# Reshaping a minibinder for a Marinilabiliaceae hydrolase

We began with a 75-residue minibinder that laid two helices against its target, a metal-dependent hydrolase of the endonuclease/exonuclease/phosphatase family from Marinilabiliaceae.

Starting design: MDYDLSGLSPQDREYFLAVLRLADLFVKSYKYLTGRLVAKAKTEGIEAASADFAERLKRLVARTIELYEKIPTPG

Target: MKTLFLSMVMALLLLTSCTNHKASLEVISFNIRLDHEGDGINQWKHRIPLVQSYLEEKKPAIIGMQEVLPNQLDDLKNIMEGYNFVAAGREDGINKGEACPVFFDKELLSLKDSGHFWLSETPEDPGSMSWGTHYPRIVTWTKLKIKENGKTLFFFNTHFSHISEEARIKSAEMLLQEIKRIAGVEPVILTGDFNTPAESGPYNTIINSADENFRLLNAEEIAETKSHGNITYNAFDPGYEGTRIDFIFVSESLKVKEHTVDEIKQDSLFISDHFPVRALLLLKRETTAIKPSNN

Folding the sequences together gives this model.
């Protein structure tokens, strides 16, 4: 009796020994370029097969997209059948204008909560604008549960105004305030086309939070491994000396294993006038003892 | 939502779904306002927070009515 009980206790303790189980998530930020007839050979209808092939190859767990018109959202639904999504049109919060959708793998993740807000003085007011911008700017967010381990995270996706650095700074300030309010201390991923480079006023506003309990970091800067160039905006031009204006930001609770800008082209056809930004993320876990798995 | 829409024409179904999307949008915007009310009360006091809430709620209701009036009626 004592010997068998001690053997069972020892077997249970061995099963609970200090193992770190990390869930990995591949995430993408991708400005797909709105459907515009003036794009010639790079019109959306010609880019769909390349977008589909890219997504089928990378199989991201979560992707935040920008510049998605209603017809493009319909096409994406058809090619991304393994995904659920949250989207709203920036003009009315329903289906008018560009969306910033979040797609997530329905086998890996379940939706726990979601919402939208506008980068304005009245962020609750659908389609509202402030700071002299010409277009409303929507933020789409999701609270996602990782099915494998039951942990939750927040994913925010947006597209900053292309006009006025002051408007982008105000947007960054408001965005951080809302992320803190919505996500609290939970893990955060922020994707977007910020229309501004690293070291700019808006960028520095994002990464230099005064709140000691809340910081966002550029996934590229903290990645263990990173590859490919310094540009994300290519203008559909092979000779363009582009800029980096698309970023993935993560809270300190996330580890970044890999970060890549995927320079996807097929002959003269670009996947978009922006290259996708991709990161492989891990949720950090305390190295304390792990409870027995009786499951 | 567990609505049985099977008896509706395609046009009537689209109208109902548009109304439901607008209702969902309003609920989410209102939830944002209540969160703001709590946060602002902590930093600026309940009198200021409730005045701000009332002003923003009036705008949200007016905007919701405006969006509803733009939903095409079938027929």
């Amino acid at each position: 009796m004592k010997t068998l009980f001690l053997s069972m206790v020892m077997a249970l303790l061995l099963l609970t020994s200090c193992t770190n189980h990390k869930a990995s998530l591949e995430v993408i930020s991708f400005n797909i370029r709105l459907d515009h007839e003036g794009d010639g050979i790079n019109q959306w209808k010609h880019r769909i097969p390349l977008v589909q092939s890219y997504l089928e190859e990378k199989k991201p767990a979560i992707i935040g997209m920008q510049e998605v018109l209603p017809n493009q959202l319909d096409d994406l639904k058809n090619i991304m059948e393994g995904y659920n999504f949250v989207a709203a049109g920036r003009e009315d919060g329903i289906n008018k204008g560009e969306a910033c959708p979040v797609f997530f793998d329905k086998e890996l993740l379940s939706l726990k909560d979601s919402g939208h807000f506008w980068l304005s003085e009245t962020p609750e007011d659908p389609g509202s604008m402030s700071w002299g911008t010409h277009y409303p700017r929507i933020v789409t967010w999701t609270k996602l549960k990782i099915k494998e381990n039951g942990k939750t995270l927040f994913f925010f996706n947006t597209h900053f105004s292309h006009i006025s650095e002051e408007a982008r700074i105000k947007s960054a300030e408001m965005l951080l305030q809302e992320i803190k309010r919505i996500a609290g201390v939970e893990p955060v991923i922020l994707t977007g086309d910020f229309n501004t480079p690293a070291e700019s006023g808006p960028y520095n506003t994002i990464i230099n939070s005064a709140d000691e309990n809340f910081r966002l970091l550029n996934a590229e800067e903290i990645a263990e491994t990173k590859s490919h160039g310094n540009i994300t905006y290519n203008a559909f031009d092979p000779g363009y000396e582009g800029t980096r204006i698309d970023f993935i930001f993560v809270s300190e609770s996330l580890k970044v294993k890999e970060h890549t800008v995927d320079e996807i082209k097929q002959d003269s056809l670009f996947i978009s006038d922006h290259f996708p930004v991709r990161a492989l993320l891990l949720l950090k876990r305390e190295t304390t003892a792990i409870k027995p798995s009786n499951n | 939502m567990d609505y049985d829409l099977s008896g509706l024409s395609p046009q009537d179904r689209e109208y109902f779904l548009a109304v439901l999307r607008l209702a969902d949008l309003f609920v989410k915007s209102y939830k944002y306002l209540t969160g703001r009310l709590v946060a602002k009360a902590k930093t600026e006091g309940i009198e200021a927070a409730s005045a701000d809430f009332a002003e923003r709620l009036k705008r949200l209701v007016a905007r919701t009515i405006e969006l509803y009036e733009k939903i095409p009626t079938p027929g």

The site was mostly loops, rich in acidic residues. From the binder's first helix, R21, L22 and L25 gathered around target I94, while Y32 lay against target P123, E124, E178 and R181. From the second, R56 paired with target E124, and R63 reached the backbone of target E91 and P126.

The structures and binding outcomes you will see were all estimated by computation, and none was measured.

## Round 1: K58→D

K58→D, in the second helix, ranked far worse than the start. The lysine had no steady contact with the target, yet the variant could not be placed with confidence. The contacts don't explain this, though an added negative charge may have been unwelcome near an acidic site.

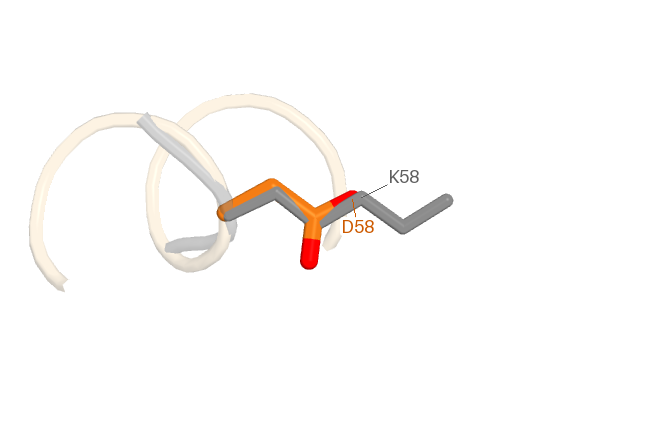
K58→D, with the variant laid onto the earlier pose, the old side chain gray and the new orange; target residues, blue in close-ups, are too distant to appear. Throughout, dashed lines are the polar contacts of just the one model drawn; the text follows the consensus of the predictions, so the two can differ.

## Round 2: L67→Q

The predicted effect of L67→Q, farther along that helix, was negative. Leucine had rested against target D92, whereas glutamine found no steady partner. Binder L22 also let go of target I94, and binder R63 traded its bond to target E91 for a salt bridge with D125 and packing on P126. The lost leucine contacts may have outweighed those gains.

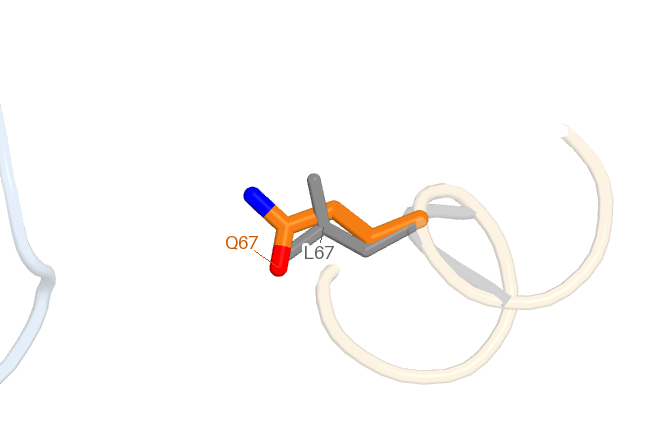
L67→Q, with the old binder laid onto the new pose and no target residue near enough to draw.

## Round 3: L25→E

In the first helix, L25→E was disfavored by the calculation. Leucine had nestled against target G93, I94 and P126, while glutamate touched only target W118. A charge probably sat poorly in this largely nonpolar patch, where it would shed water without gaining a partner.

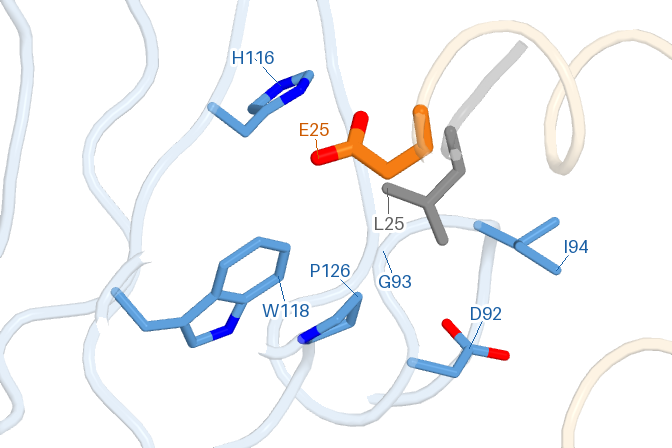
L25→E among target G93, I94, W118 and P126.

## Round 4: R56→K

R56→K, in the second helix, ranked far worse. Arginine had hydrogen-bonded to the backbone of target E121, leaned on T122 and E124, and formed a salt bridge with E124. With lysine, no reliable pose emerged. Since the charge was unchanged, we can infer that arginine's reach and its flat, hydrogen-bonding head mattered.

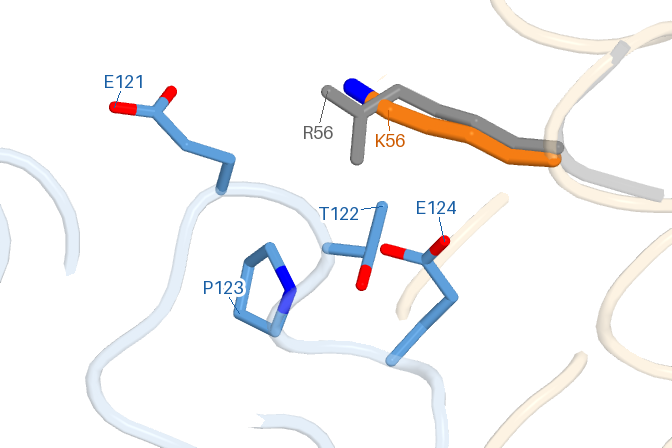
R56→K beside target E121, T122, P123 and E124.

## Round 5: R59→Q

One turn along, R59→Q had a large negative predicted effect. Arginine had only grazed target T122, and glutamine made no lasting contact. So small a change hardly explains the result, although a positive charge near the target's acidic loop may have helped from a distance.

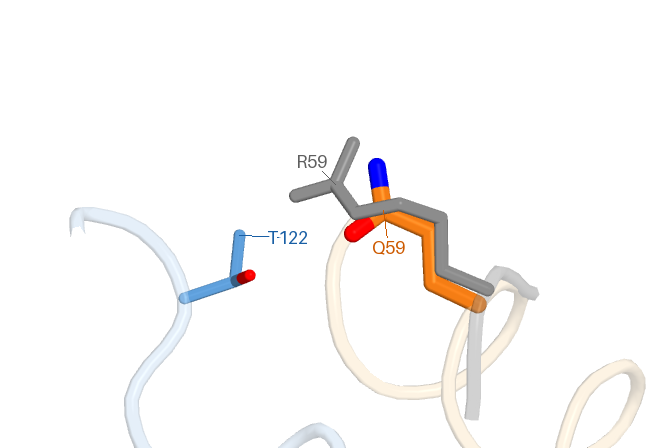
R59→Q near target T122.

## Round 6: L25→K

The calculation strongly disfavored L25→K. Where leucine had fitted against target G93, I94 and P126, lysine left the binder without a dependable placement. Both signs of charge had now fared poorly here, suggesting that charge itself was the difficulty. The start remained the best design so far.

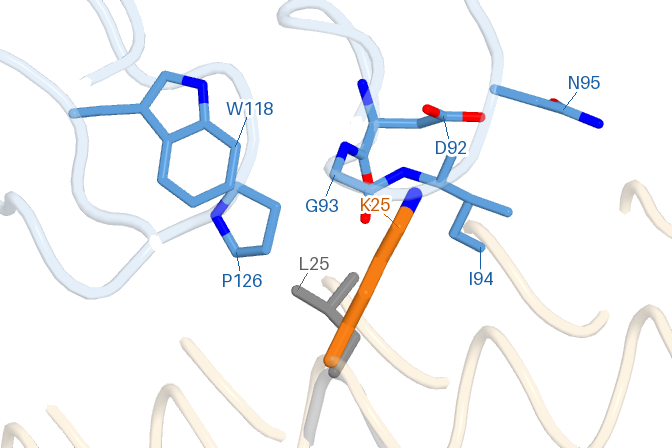
L25→K laid onto the earlier pose, near target G93, I94, W118 and P126.

## Round 7: A39→R

A39→R, in the first helix, ranked better and was carried forward. Alanine had made no steady contact. Arginine came close to target R181, a like charge, and binder R56 lost its packing against target E124. Neither change explains a gain. Perhaps the extra positive charge suited the acidic surface as a whole.

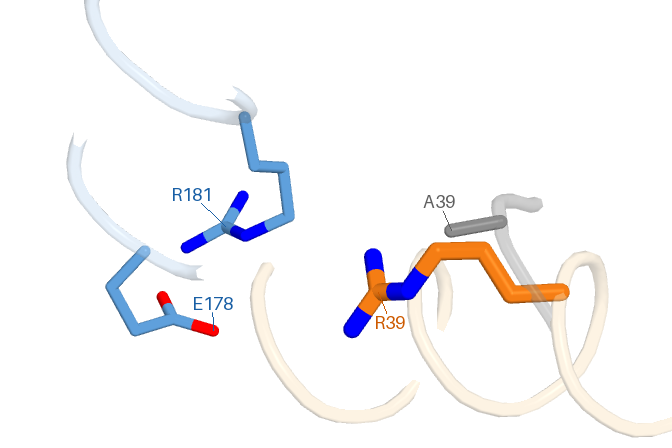
A39→R near target E178 and R181.

## Round 8: L33→M

Against this new best design so far, L33→M ranked worse. Both side chains reached from the first helix to target E124. The variant even gained a hydrogen bond from binder Y32 to target E178 and restored the packing of binder R56 on target E124, so the contacts left the setback unexplained.

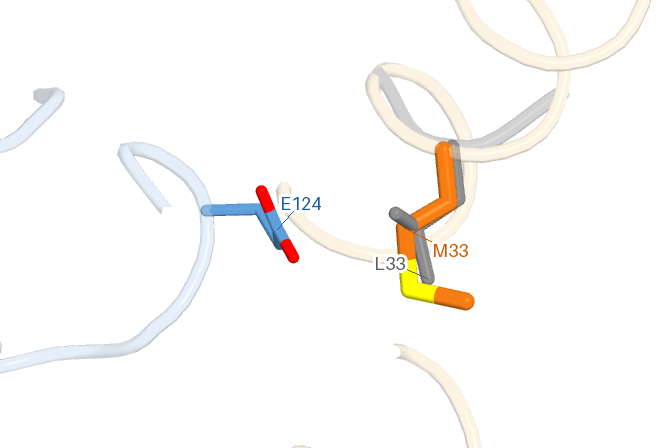
L33→M beside target E124.

## Round 9: R21→Q

The predicted effect of R21→Q, in the first helix, was positive, and the mutation was kept alongside R39. Arginine had lain against target I94 and hydrogen-bonded to the backbone of A87 and I94. Glutamine bonded to the backbone of target A87 and G93.

Nearby, binder L25 gained contact with target W118, and binder K28 picked up a salt bridge with target D113 and packing against W141. The shorter amide may have let the helix settle more snugly while still satisfying the target's backbone.

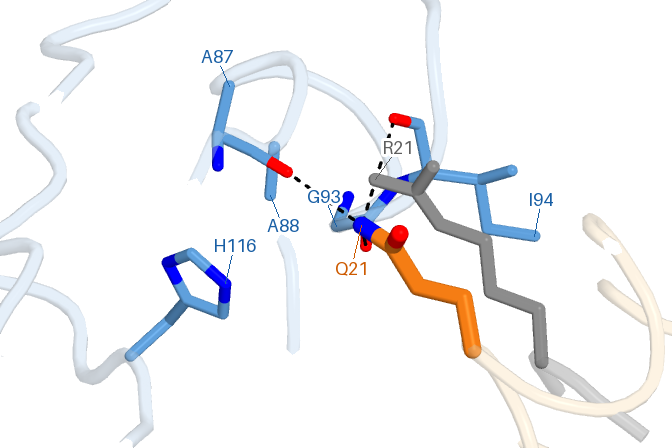
R21→Q among target A87, A88, G93, I94 and H116.

## Round 10: G35→A

G35→A ranked far worse than the best design so far. This first-helix glycine had no steady target contact, and the alanine variant yielded no convincing pose. Alanine adds only a methyl group and usually suits a helix, and the contacts offered no explanation.

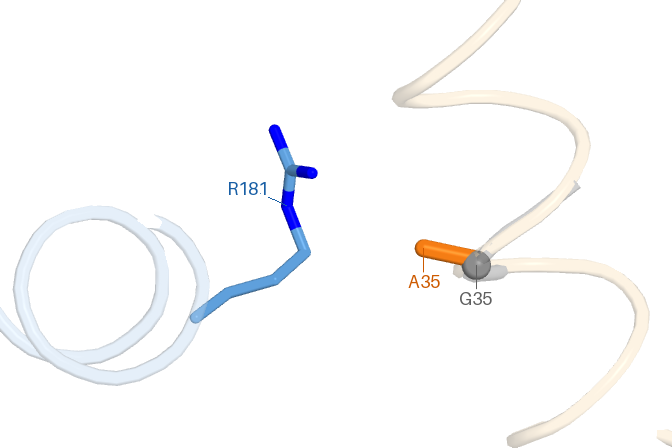
G35→A laid onto the earlier pose, near target R181.

## Round 11: Y32→K

Y32→K was heavily disfavored by the calculation. Tyrosine had spread across target P123, E124, E178 and R181. Lysine still touched target E124 and made a salt bridge with E178, but it also brought its charge near R181, and binder K28 lost contact with target W141. A new ion pair apparently could not replace the broad face of the ring.

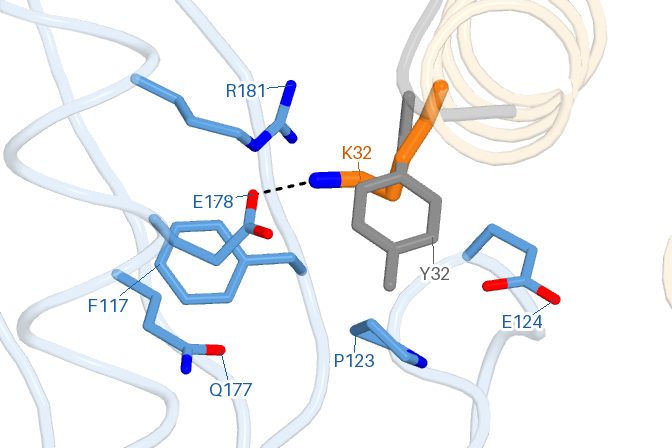
Y32→K among target P123, E124, E178 and R181.

## Round 12: R63→N

R63→N left the ranking about the same and was not kept. Arginine had hydrogen-bonded to the backbone of target E91 and P126. Asparagine held on to target P126 and bonded to D125, which binder R59 now touched as well. One set of polar contacts seemed to substitute for the other.

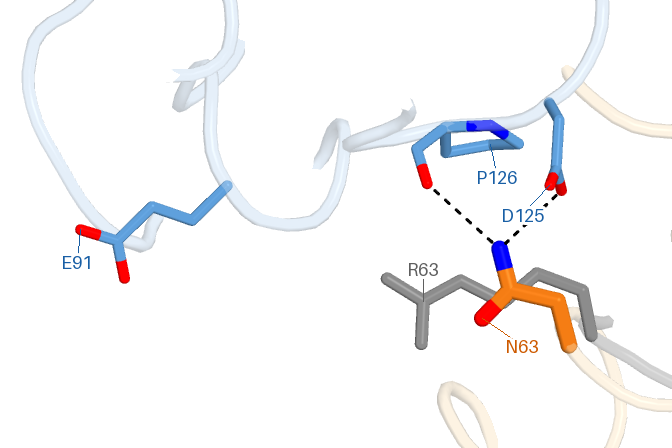
R63→N beside target E91, D125 and P126.

## Round 13: G35→A, L37→F and K70→E

Together, G35→A, L37→F and K70→E ranked better, and all three were carried forward. None of the old residues had a steady target contact. Now binder A35 rested against target R181, and E70, on the second helix, formed a salt bridge with target K96. Binder F37 found no steady partner.

Turning a like charge into an opposite one near target K96 was a plausible benefit, but no variant isolated it. Remember, too, that G35→A alone had ranked far worse, so its effect may have depended on the mutations that came with it.

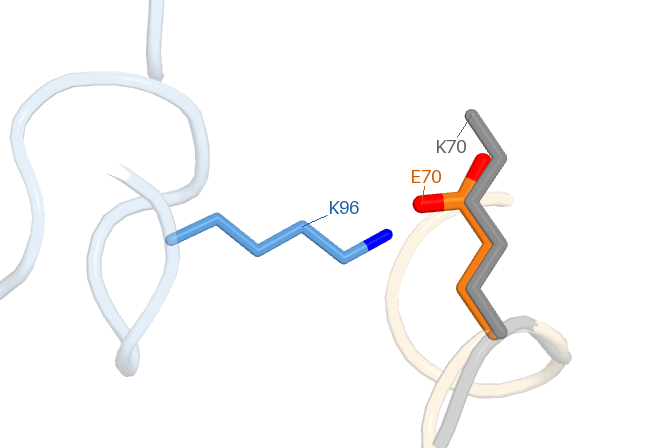
K70→E beside target K96.

## Round 14: A18→H, L25→Q and I71→Y

The predicted effect of A18→H, L25→Q and I71→Y was roughly neutral, so the best design so far stood. In the first helix, histidine packed against target I94, which alanine had only brushed. Glutamine kept leucine's contact with target W118, lost G93 and P126, and bonded to the backbone of H116. In the binder's terminal loop, tyrosine gave up isoleucine's contact with target I94. Gains and losses may have cancelled, but we could not separate them.

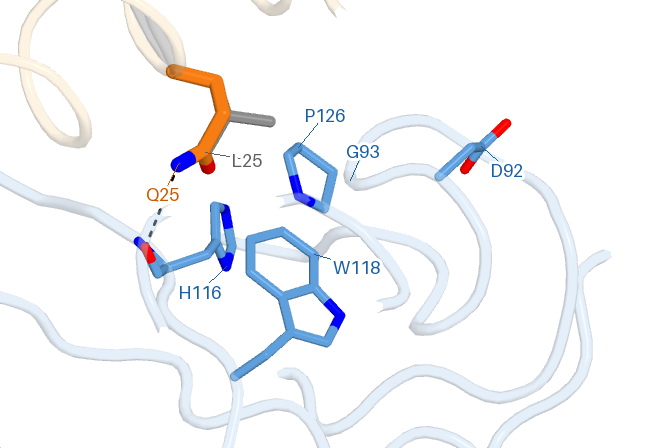
L25→Q among target G93, H116, W118 and P126.

## The design with R21→Q, G35→A, L37→F, A39→R and K70→E

The overall best design came from round 13. It carried these five mutations, ranked far better than the start and had a confidently predicted interface.

Final design: MDYDLSGLSPQDREYFLAVLQLADLFVKSYKYLTARFVRKAKTEGIEAASADFAERLKRLVARTIELYEEIPTPG

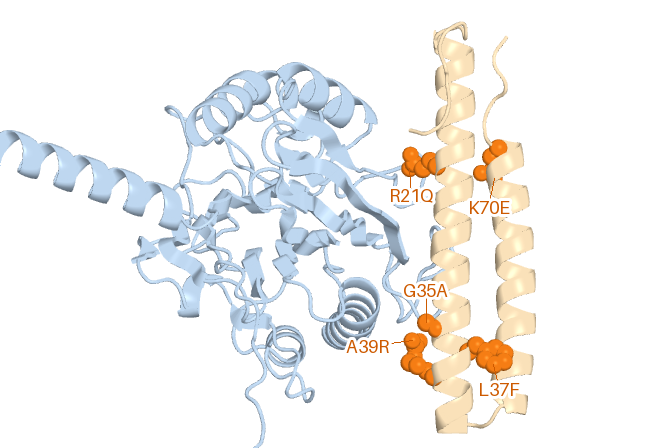
The whole final complex, with the target pale blue, the binder pale orange and side chains that differ from the start as orange spheres.

So what did this target want from a binder? On the first helix, the predictions favored a broad aromatic ring at 32 and a glutamine at 21 that bonded to the target's backbone. At 25 they favored an uncharged side chain beside target G93, W118 and P126: leucine served, and glutamine was tolerated in combination.

On the second helix, they favored arginine at 56 against target E121 and E124, arginine over glutamine at 59, and leucine at 67. Binder position 63 accepted either arginine or asparagine as a hydrogen-bonding partner. Arginine at 39 was favored for unclear reasons, and binder E70, paired with target K96, was favored as part of a set with A35 and F37.

The predictions argued against a charge at binder position 25, lysine at 32 or 56, methionine at 33, aspartate at 58, and alanine at 35 on its own. Some of the largest setbacks came at residues that scarcely met the target, so a lack of contacts did not make a position safe to change.